Side-chain substitutions in a minibinder against a glutamyl-tRNA reductase dimerisation domain-containing protein

Target, from a Deltaproteobacteria bacterium: MADAKHPVYALSREPSAERIAEMRREADFERRLDRAEDLAEGREQGLAEARDRLRVSLRDIVVSFCTAFDIELDDERRAKIASLDEAGLSALLDALFVRRAWP

Starting binder, 84 residues: MESLFDVIRDAVKEALAENPDPEFDYEAEIRTEDGRTYVLLLHVARKSPSEVVVEALIRDEDGSHLAMLFRMEDGEFELLRVVR

In silico complex, binder last:
């Protein structure tokens, strides 16, 4: 059981001046942080509401990943995204990230 | 078990532990189990002692990228939205 296969991410620190410079050239990065803060301030608390917000956020990142990395989203795939719970969406995102293709 | 959110959250915690500045950049590499590589670039802003806002940019070798805004507050790590 300890040797069961699953997605594994390795994080390493390798400075890249070019990538850092590119992030700095994204001129509205700080403006986006300010707008995000404004959007977040009105949130209400509750376990059910928090779970719903996570599910919405996970759907958004899955859809955006597919768009950014040219993975086709037809109606069936969009319906699948809408039907999954948090665990399912997280697993889908991991599979997309690893395979760069719809599983 | 690891997920992309877990990786980004762990990178944010590491960045915060290493840098006391109120706002700073952090770079890392994400490698998947089958060897695919992404660059993770974080821009981290401390809004208060308990609240941090982060933009995470993930880029592959072909230049395709995905940017996301996160908030970490009192140990809770939450995606606010995807940035285009």
């Amino acid at each position: 059981m300890a040797d069961a296969k699953h997605p594994v991410y390795a994080l390493s620190r390798e400075p890249s001046a070019e990538r850092i410079a590119e992030m700095r050239r994204e001129a509205d990065f700080e403006r986006r942080l300010d707008r995000a803060e404004d959007l977040a301030e009105g949130r209400e608390q509750g376990l059910a509401e928090a779970r719903d917000r996570l599910r919405v956020s996970l759907r958004d990142i899955v859809v955006s990943f597919c768009t950014a990395f040219d993975i086709e989203l037809d109606d069936e795939r969009r319906a699948k995204i809408a039907s999954l719970d948090e665990a399912g969406l997280s697993a889908l995102l991991d599979a997309l990230f690893v395979r760069r293709a719809w599983p | 078990m690891e997920s992309l959110f877990d990786v980004i959250r762990d990178a944010v915690k590491e960045a915060l532990a290493e840098n006391p500045d109120p706002e700073f950049d952090y770079e890392a590499e994400i490698r998947t189990e089958d060897g695919r590589t992404y660059v993770l670039l974080l821009h981290v802003a401390r809004k208060s002692p308990s609240e941090v806002v982060v933009e995470a940019l993930i880029r592959d070798e072909d230049g395709s990228h995905l940017a996301m805004l996160f908030r970490m507050e009192d140990g809770e790590f939450e995606l606010l939205r995807v940035v285009r």

The site was largely helical, with the target's hydrophobic L58, I61, F65, F69, L93, F97 and V98 accompanied by charged D70 and R100 in loops. The starting binder met it with its first helix and several strands, and also reached the target's N-terminal region. All structures and outcomes were computed, and none was measured in an assay. Each design was made from, and compared with, the best so far, called the working design. Residues below belong to the binder unless assigned to the target.

1. With the starting binder as the baseline, L4F with S64K was predicted to raise affinity greatly. In the first helix, F4 kept leucine's contacts with target L93, D94 and F97 and also reached target I61. On the fourth strand, K64 stayed against target F69 and added a salt bridge to target D70, despite the like charge of target R100 nearby. Fuller hydrophobic packing and the new charge pair may both have helped. This became the working design.

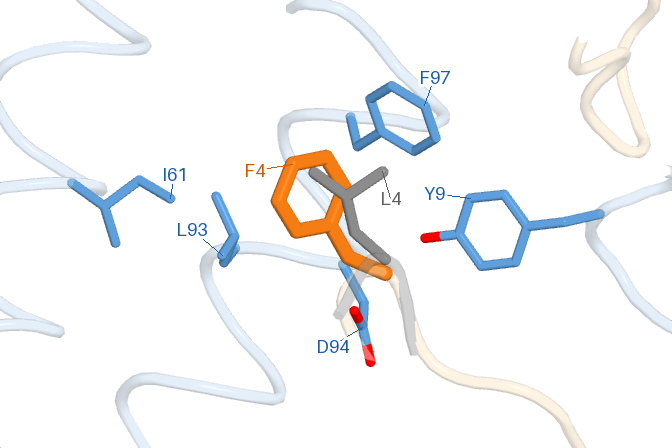
L4F beside target I61, L93, D94 and F97, with the old side chain gray, the new one orange and target residues blue. These views use one predicted model apiece and draw its polar contacts as dashes; the discussion ignores those that don't recur across predictions.

2. D60L with R81M was expected to come out far behind the working design. On the third strand, D60 had touched target F69 and formed a salt bridge with target R100, which leucine cannot do. R81 had only grazed the target. The variant could not be placed reliably, so the lost charge pair was only a plausible cause.

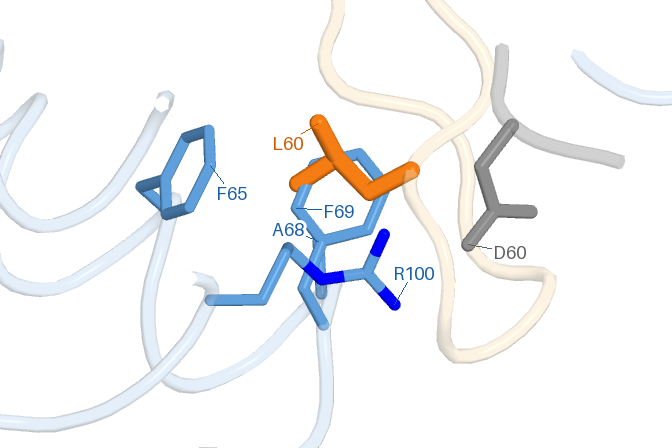
D60L, laid onto the earlier pose, near target F65, F69 and R100.

3. In simulations, the E29V and E55W variant was predicted to bind less favorably. E29, on the first strand, had shared a backbone hydrogen bond with target S12, whereas valine merely brushed that segment. On the third strand, W55 extended glutamate's contact with target F29 to target M23 and R32. However, the binder shifted and I58 lost target F97, which may have outweighed the gain.

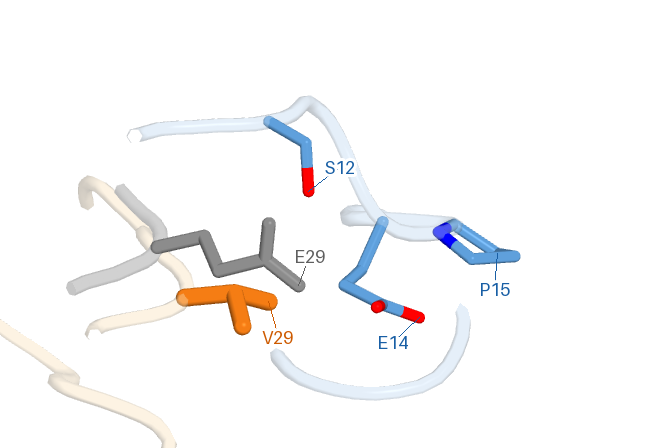
E29V near target S12, E14 and P15.

4. F4Y with E55K was predicted to lower affinity sharply, and no dependable pose emerged. Tyrosine would bring a hydroxyl among target I61, L93 and F97, where burying a polar group could be costly. The charge reversal at position 55, formerly against target F29, could also have contributed.

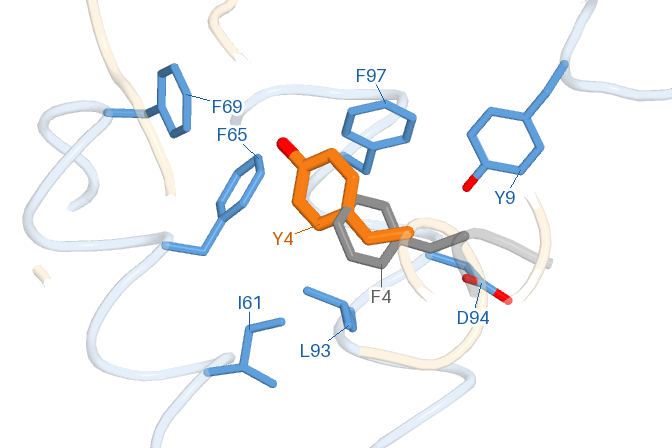
F4Y, laid onto the earlier pose, among target I61, F65, L93 and F97.

5. E2P with E33P was expected to come out ahead. Both positions lay in loops. P2 met target H6, while P33 exchanged glutamate's backbone hydrogen bond to target V8 for contact with target V98. In the shifted pose, F4 reached target F65, R36 bonded to the backbone of target R99, and Y38 touched target R100. The prolines may have stiffened the loops in a shape suited to the target's C-terminal end. Both were carried forward.

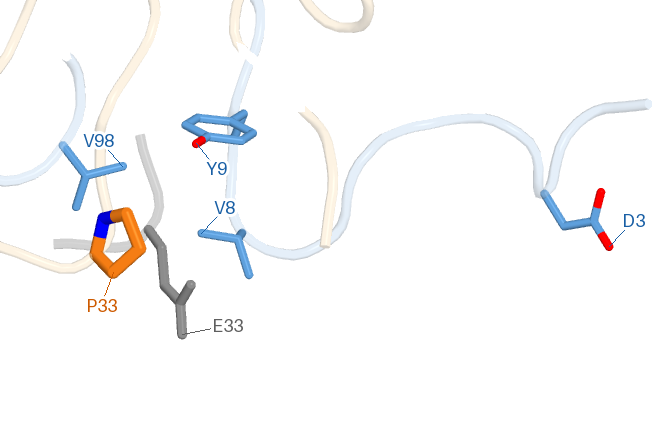
E33P with target V8, Y9 and V98.

6. The E55R and K64Y variant was computed to bind less favorably. Position 55 had no lasting contact before or after. Y64 lay against target A68, F69 and D70 but could not keep lysine's salt bridge to target D70, and T32 lost target F97. The charge pair seemed more useful here than added aromatic surface.

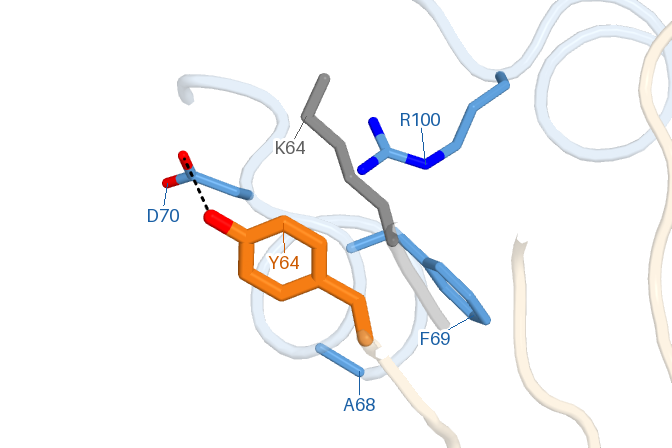
K64Y near target A68, F69, D70 and R100.

7. R31L with D60W was predicted to reduce affinity greatly, and the binder's placement was uncertain. R31 had only skimmed target V8 and Y9. Tryptophan, like leucine in design 2, removed the carboxylate that paired with target R100. Both results suggested a need for the acid at position 60, though neither isolated it.

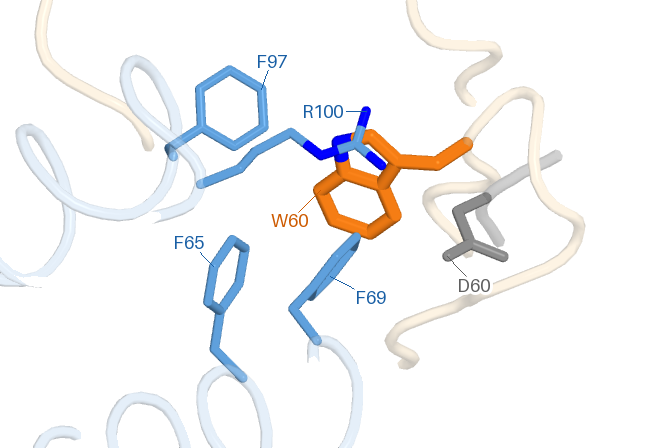
D60W near target F65, F69, F97 and R100.

8. F4N with E18S was expected to fall far behind. F4 had contacted target I61, F65, L93, D94 and F97, but the small, polar asparagine retained only I61. The pose moved, and R36 lost its bond to target R99. Position 18, also in the first helix, had only a marginal contact to lose, so the poorly filled hydrophobic site was the likelier cause.

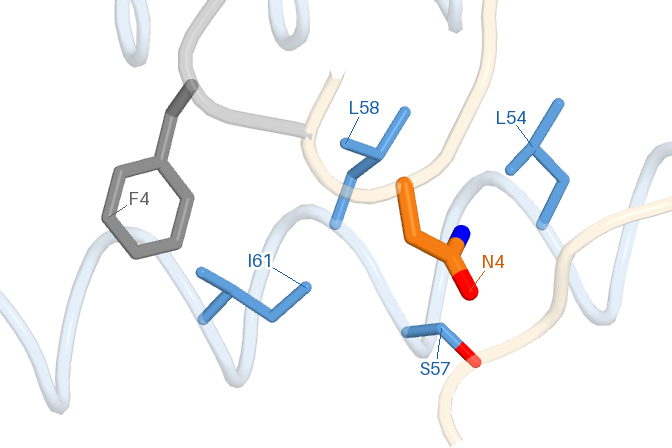
F4N, with the old binder laid onto the new pose, near target L54, S57, L58 and I61.

9. In simulations, the Y38V and L42R variant was predicted to bind less favorably. On the second strand, Y38 had rested against target F69, F97 and R100 and hydrogen-bonded to the backbone of target F97. Valine, short and without a hydroxyl, kept none of this, which probably mattered more than losing L42's faint contact with target M23. T32 and P33 also left target V98 as the binder shifted.

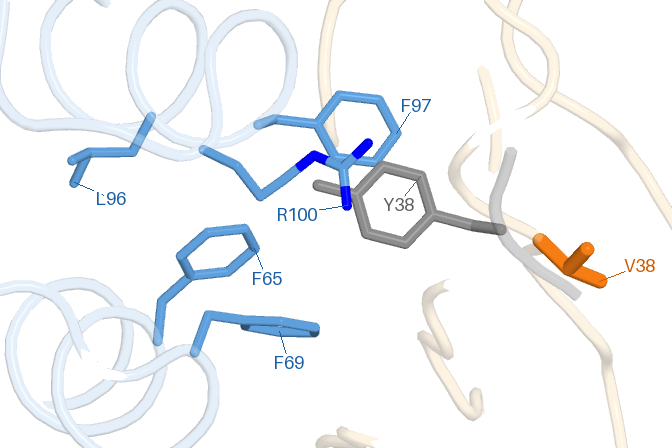
Y38V near target F65, F69, F97 and R100.

10. H43M with R71Q was predicted to lower affinity. Neither original residue had a stable contact, whereas M43 met target A27 and F29, and Q71 hydrogen-bonded to target R43. Meanwhile F4 lost target F65, Y38 lost target R100 and L66 lost target A68. Peripheral gains apparently did not make up for these losses at the main site.

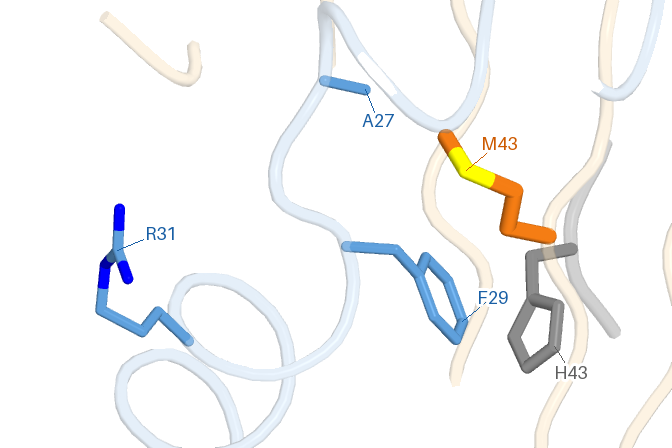
H43M near target A27, F29 and R31.

11. E55S with R59P was expected to trail by a wide margin. S55 scarcely reached the target, while P59 traded arginine's proximity to like-charged target R19 for contact with target M23. Proline lacks a backbone amide hydrogen and may have distorted the third strand. In the altered pose, I58 lost target F97, F4 lost target F65 and P33 lost target V98.

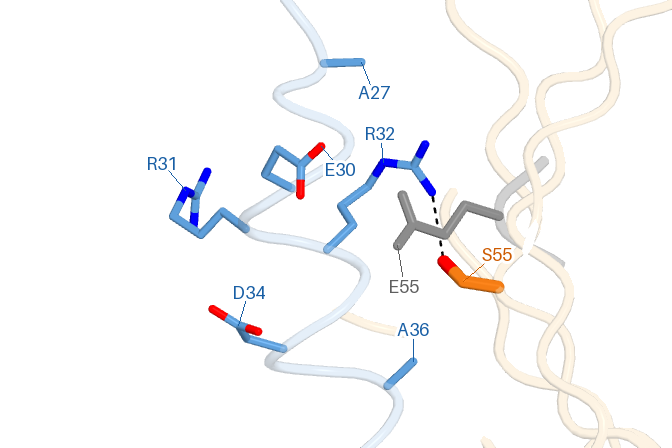
E55S near target R32, D34 and A36.

12. The R36N and A45M variant was computed to bind more favorably. On the second strand, R36 had bonded to the backbone of target R99 but placed a positive charge beside target R100. Neutral N36 kept that bond and added hydrogen bonds to target R100 and the backbone of target V98. The pose shifted, T32 also bonded to that backbone, and P2 and V7 reached target F97. Position 45 had no steady contact either way, so asparagine was the likelier source of the gain. This became the working design.

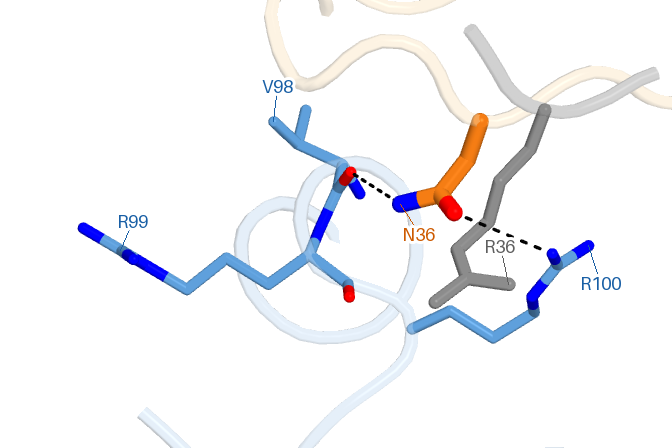
R36N beside target V98, R99 and R100.

13. N36Y with R71L was predicted to lower affinity markedly. Y36 leaned on target R99 and R100 but lost asparagine's hydrogen bonds, and M1 and P2 left target V98 as the pose changed. Position 71 stayed clear of the target. The ring was probably too bulky to bond with this stretch of backbone.

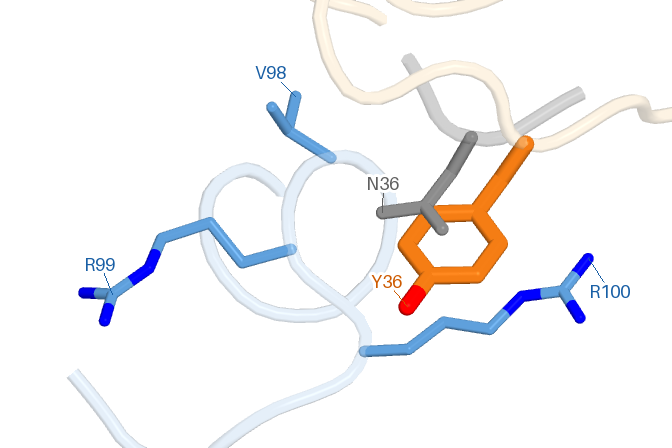
N36Y beside target V98, R99 and R100.

14. F4M with L41Y was expected to come out behind. M4 kept most of phenylalanine's contacts but lost target I61, and Y41, on the second strand, gave up leucine's contact with target M23. The binder shifted, taking P2 and V7 off target F97. Methionine may have filled the site less completely, but either substitution could have been responsible.

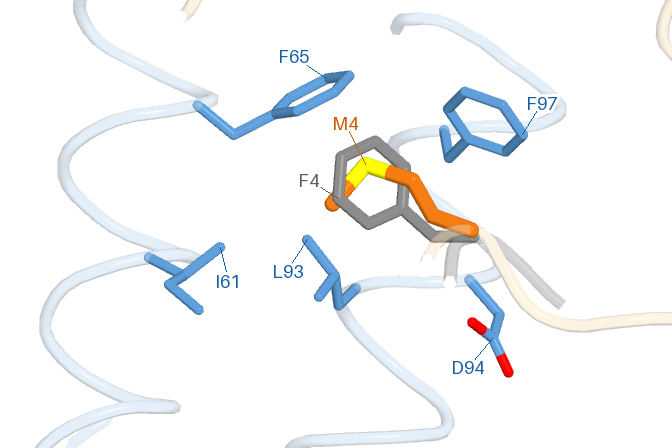
F4M among target I61, F65, L93, D94 and F97.

15. In simulations, the E14Y and N36T variant was predicted to bind about as favorably as the working design. Helix position 14 made no lasting contact in either form. T36 retained the bond to the backbone of target V98 but lost those to target R99 and R100, while D62 gained a salt bridge to target R100. Another small polar residue thus seemed acceptable here. The working design was retained.

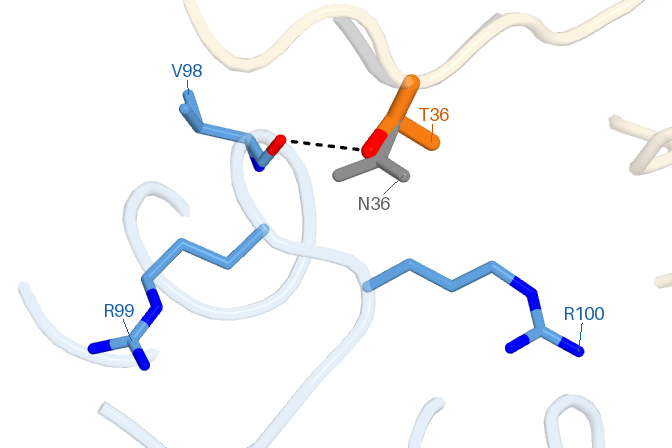
N36T, with the old binder laid onto the new pose, beside target V98, R99 and R100.

16. E14M with E27R was predicted to leave affinity near baseline. M14 gained contact with target L11, and position 27, on the first strand, switched from target E14 to target M23. The pose shifted and N36 lost its bond to target R100. These changes were apparently minor or offsetting, and neither substitution was kept.

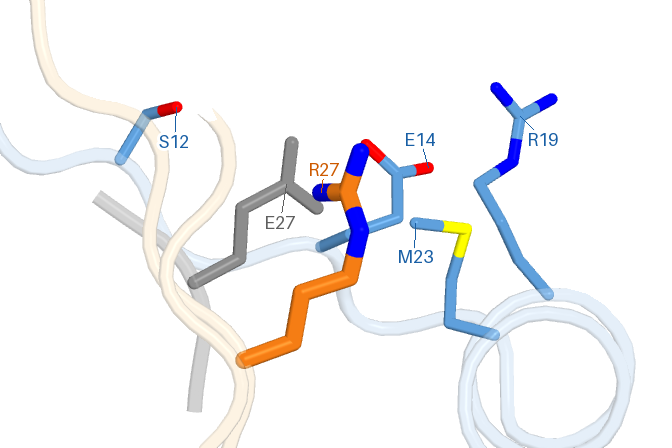
E27R near target E14, R19 and M23.

17. E29K with L69I was expected to finish level. Lysine lost glutamate's slight contact with target Y9, and position 69 remained off the interface. P2 lost target F97 and N36 lost target R100, suggesting that those contacts were dispensable. The working design was unchanged.

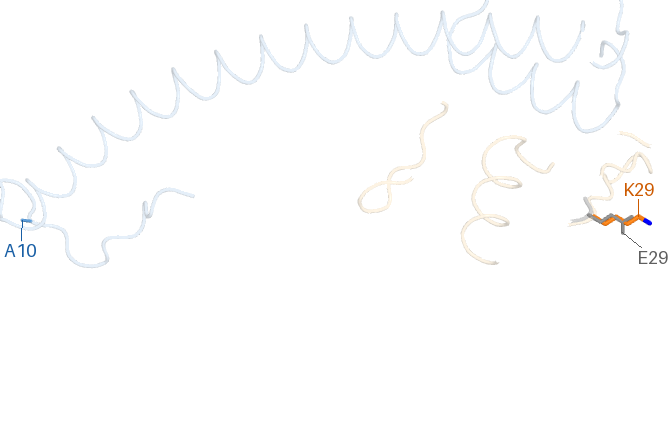
E29K near target A10.

18. The E55M and A67G variant was computed to bind less favorably. Unlike glutamate, M55 engaged target F29 and L33, but the pose moved, separating F4 from target I61 and P2 from target F97 and V98. Position 67 had no stable contact, although glycine may have loosened the fourth strand.

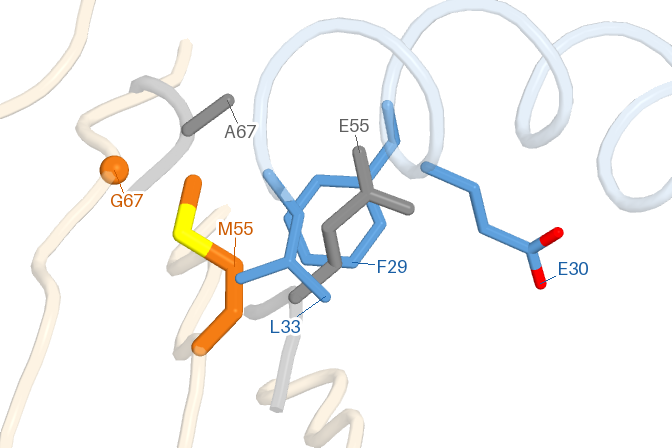
E55M and A67G with target F29, E30 and L33.

19. P33I with E55Y was predicted to lower affinity. I33 gave up target V98 and restored the backbone bond to target V8 seen before design 5. Y55 newly met target F29, R32 and L33, while M1 and P2 slipped off target V98. Contact with the target's N-terminal region again appeared to be a poor exchange for its C-terminal end.

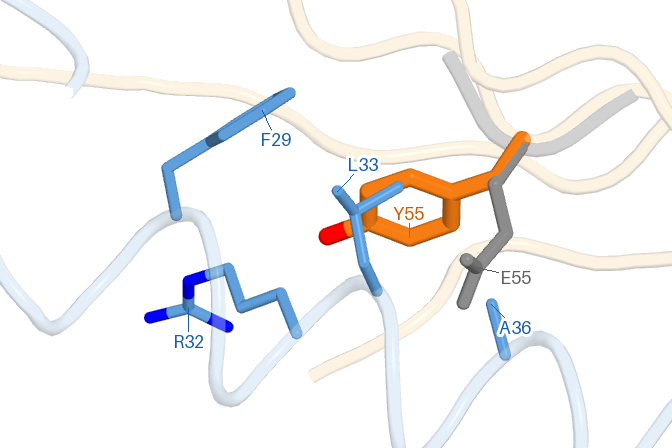
E55Y, with the old binder laid onto the new pose, near target F29, R32 and L33.

Design 12 was the best overall, carrying E2P, L4F, E33P, R36N, A45M and S64K. It had a confidently modelled interface and was predicted to bind far more favorably than the starting binder.

Its sequence was: MPSFFDVIRDAVKEALAENPDPEFDYEAEIRTPDGNTYVLLLHVMRKSPSEVVVEALIRDEDGKHLAMLFRMEDGEFELLRVVR

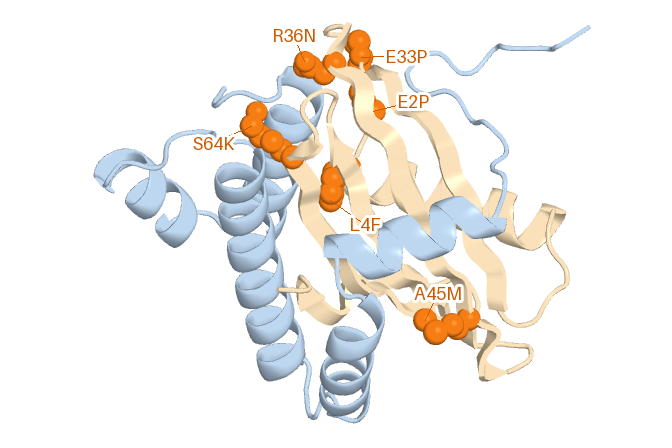
The final complex, with the target pale blue, the binder pale orange and side chains that differ from the start as orange spheres.

Substitutions were always paired, so preferences at single positions remained inferences. The predictions favored hydrophobic coverage of target I61, F65, F69, L93 and F97, led by phenylalanine at binder position 4 and tyrosine at 38, and supported by F5, I58 and L66. They favored prolines at 2 and 33 against target V98, and a small, neutral hydrogen-bonding residue at 36, asparagine or threonine, beside that residue's backbone. The charged rim was best matched by aspartate at 60 for target R100 and lysine at 64 for target D70. The predictions argued against polar residues at 4, a short side chain at 38, arginine or tyrosine at 36, hydrophobic residues at 60 and proline at 59. No design replacing E55 improved, and extra contacts around target F29 repeatedly came with losses at the main hydrophobic site.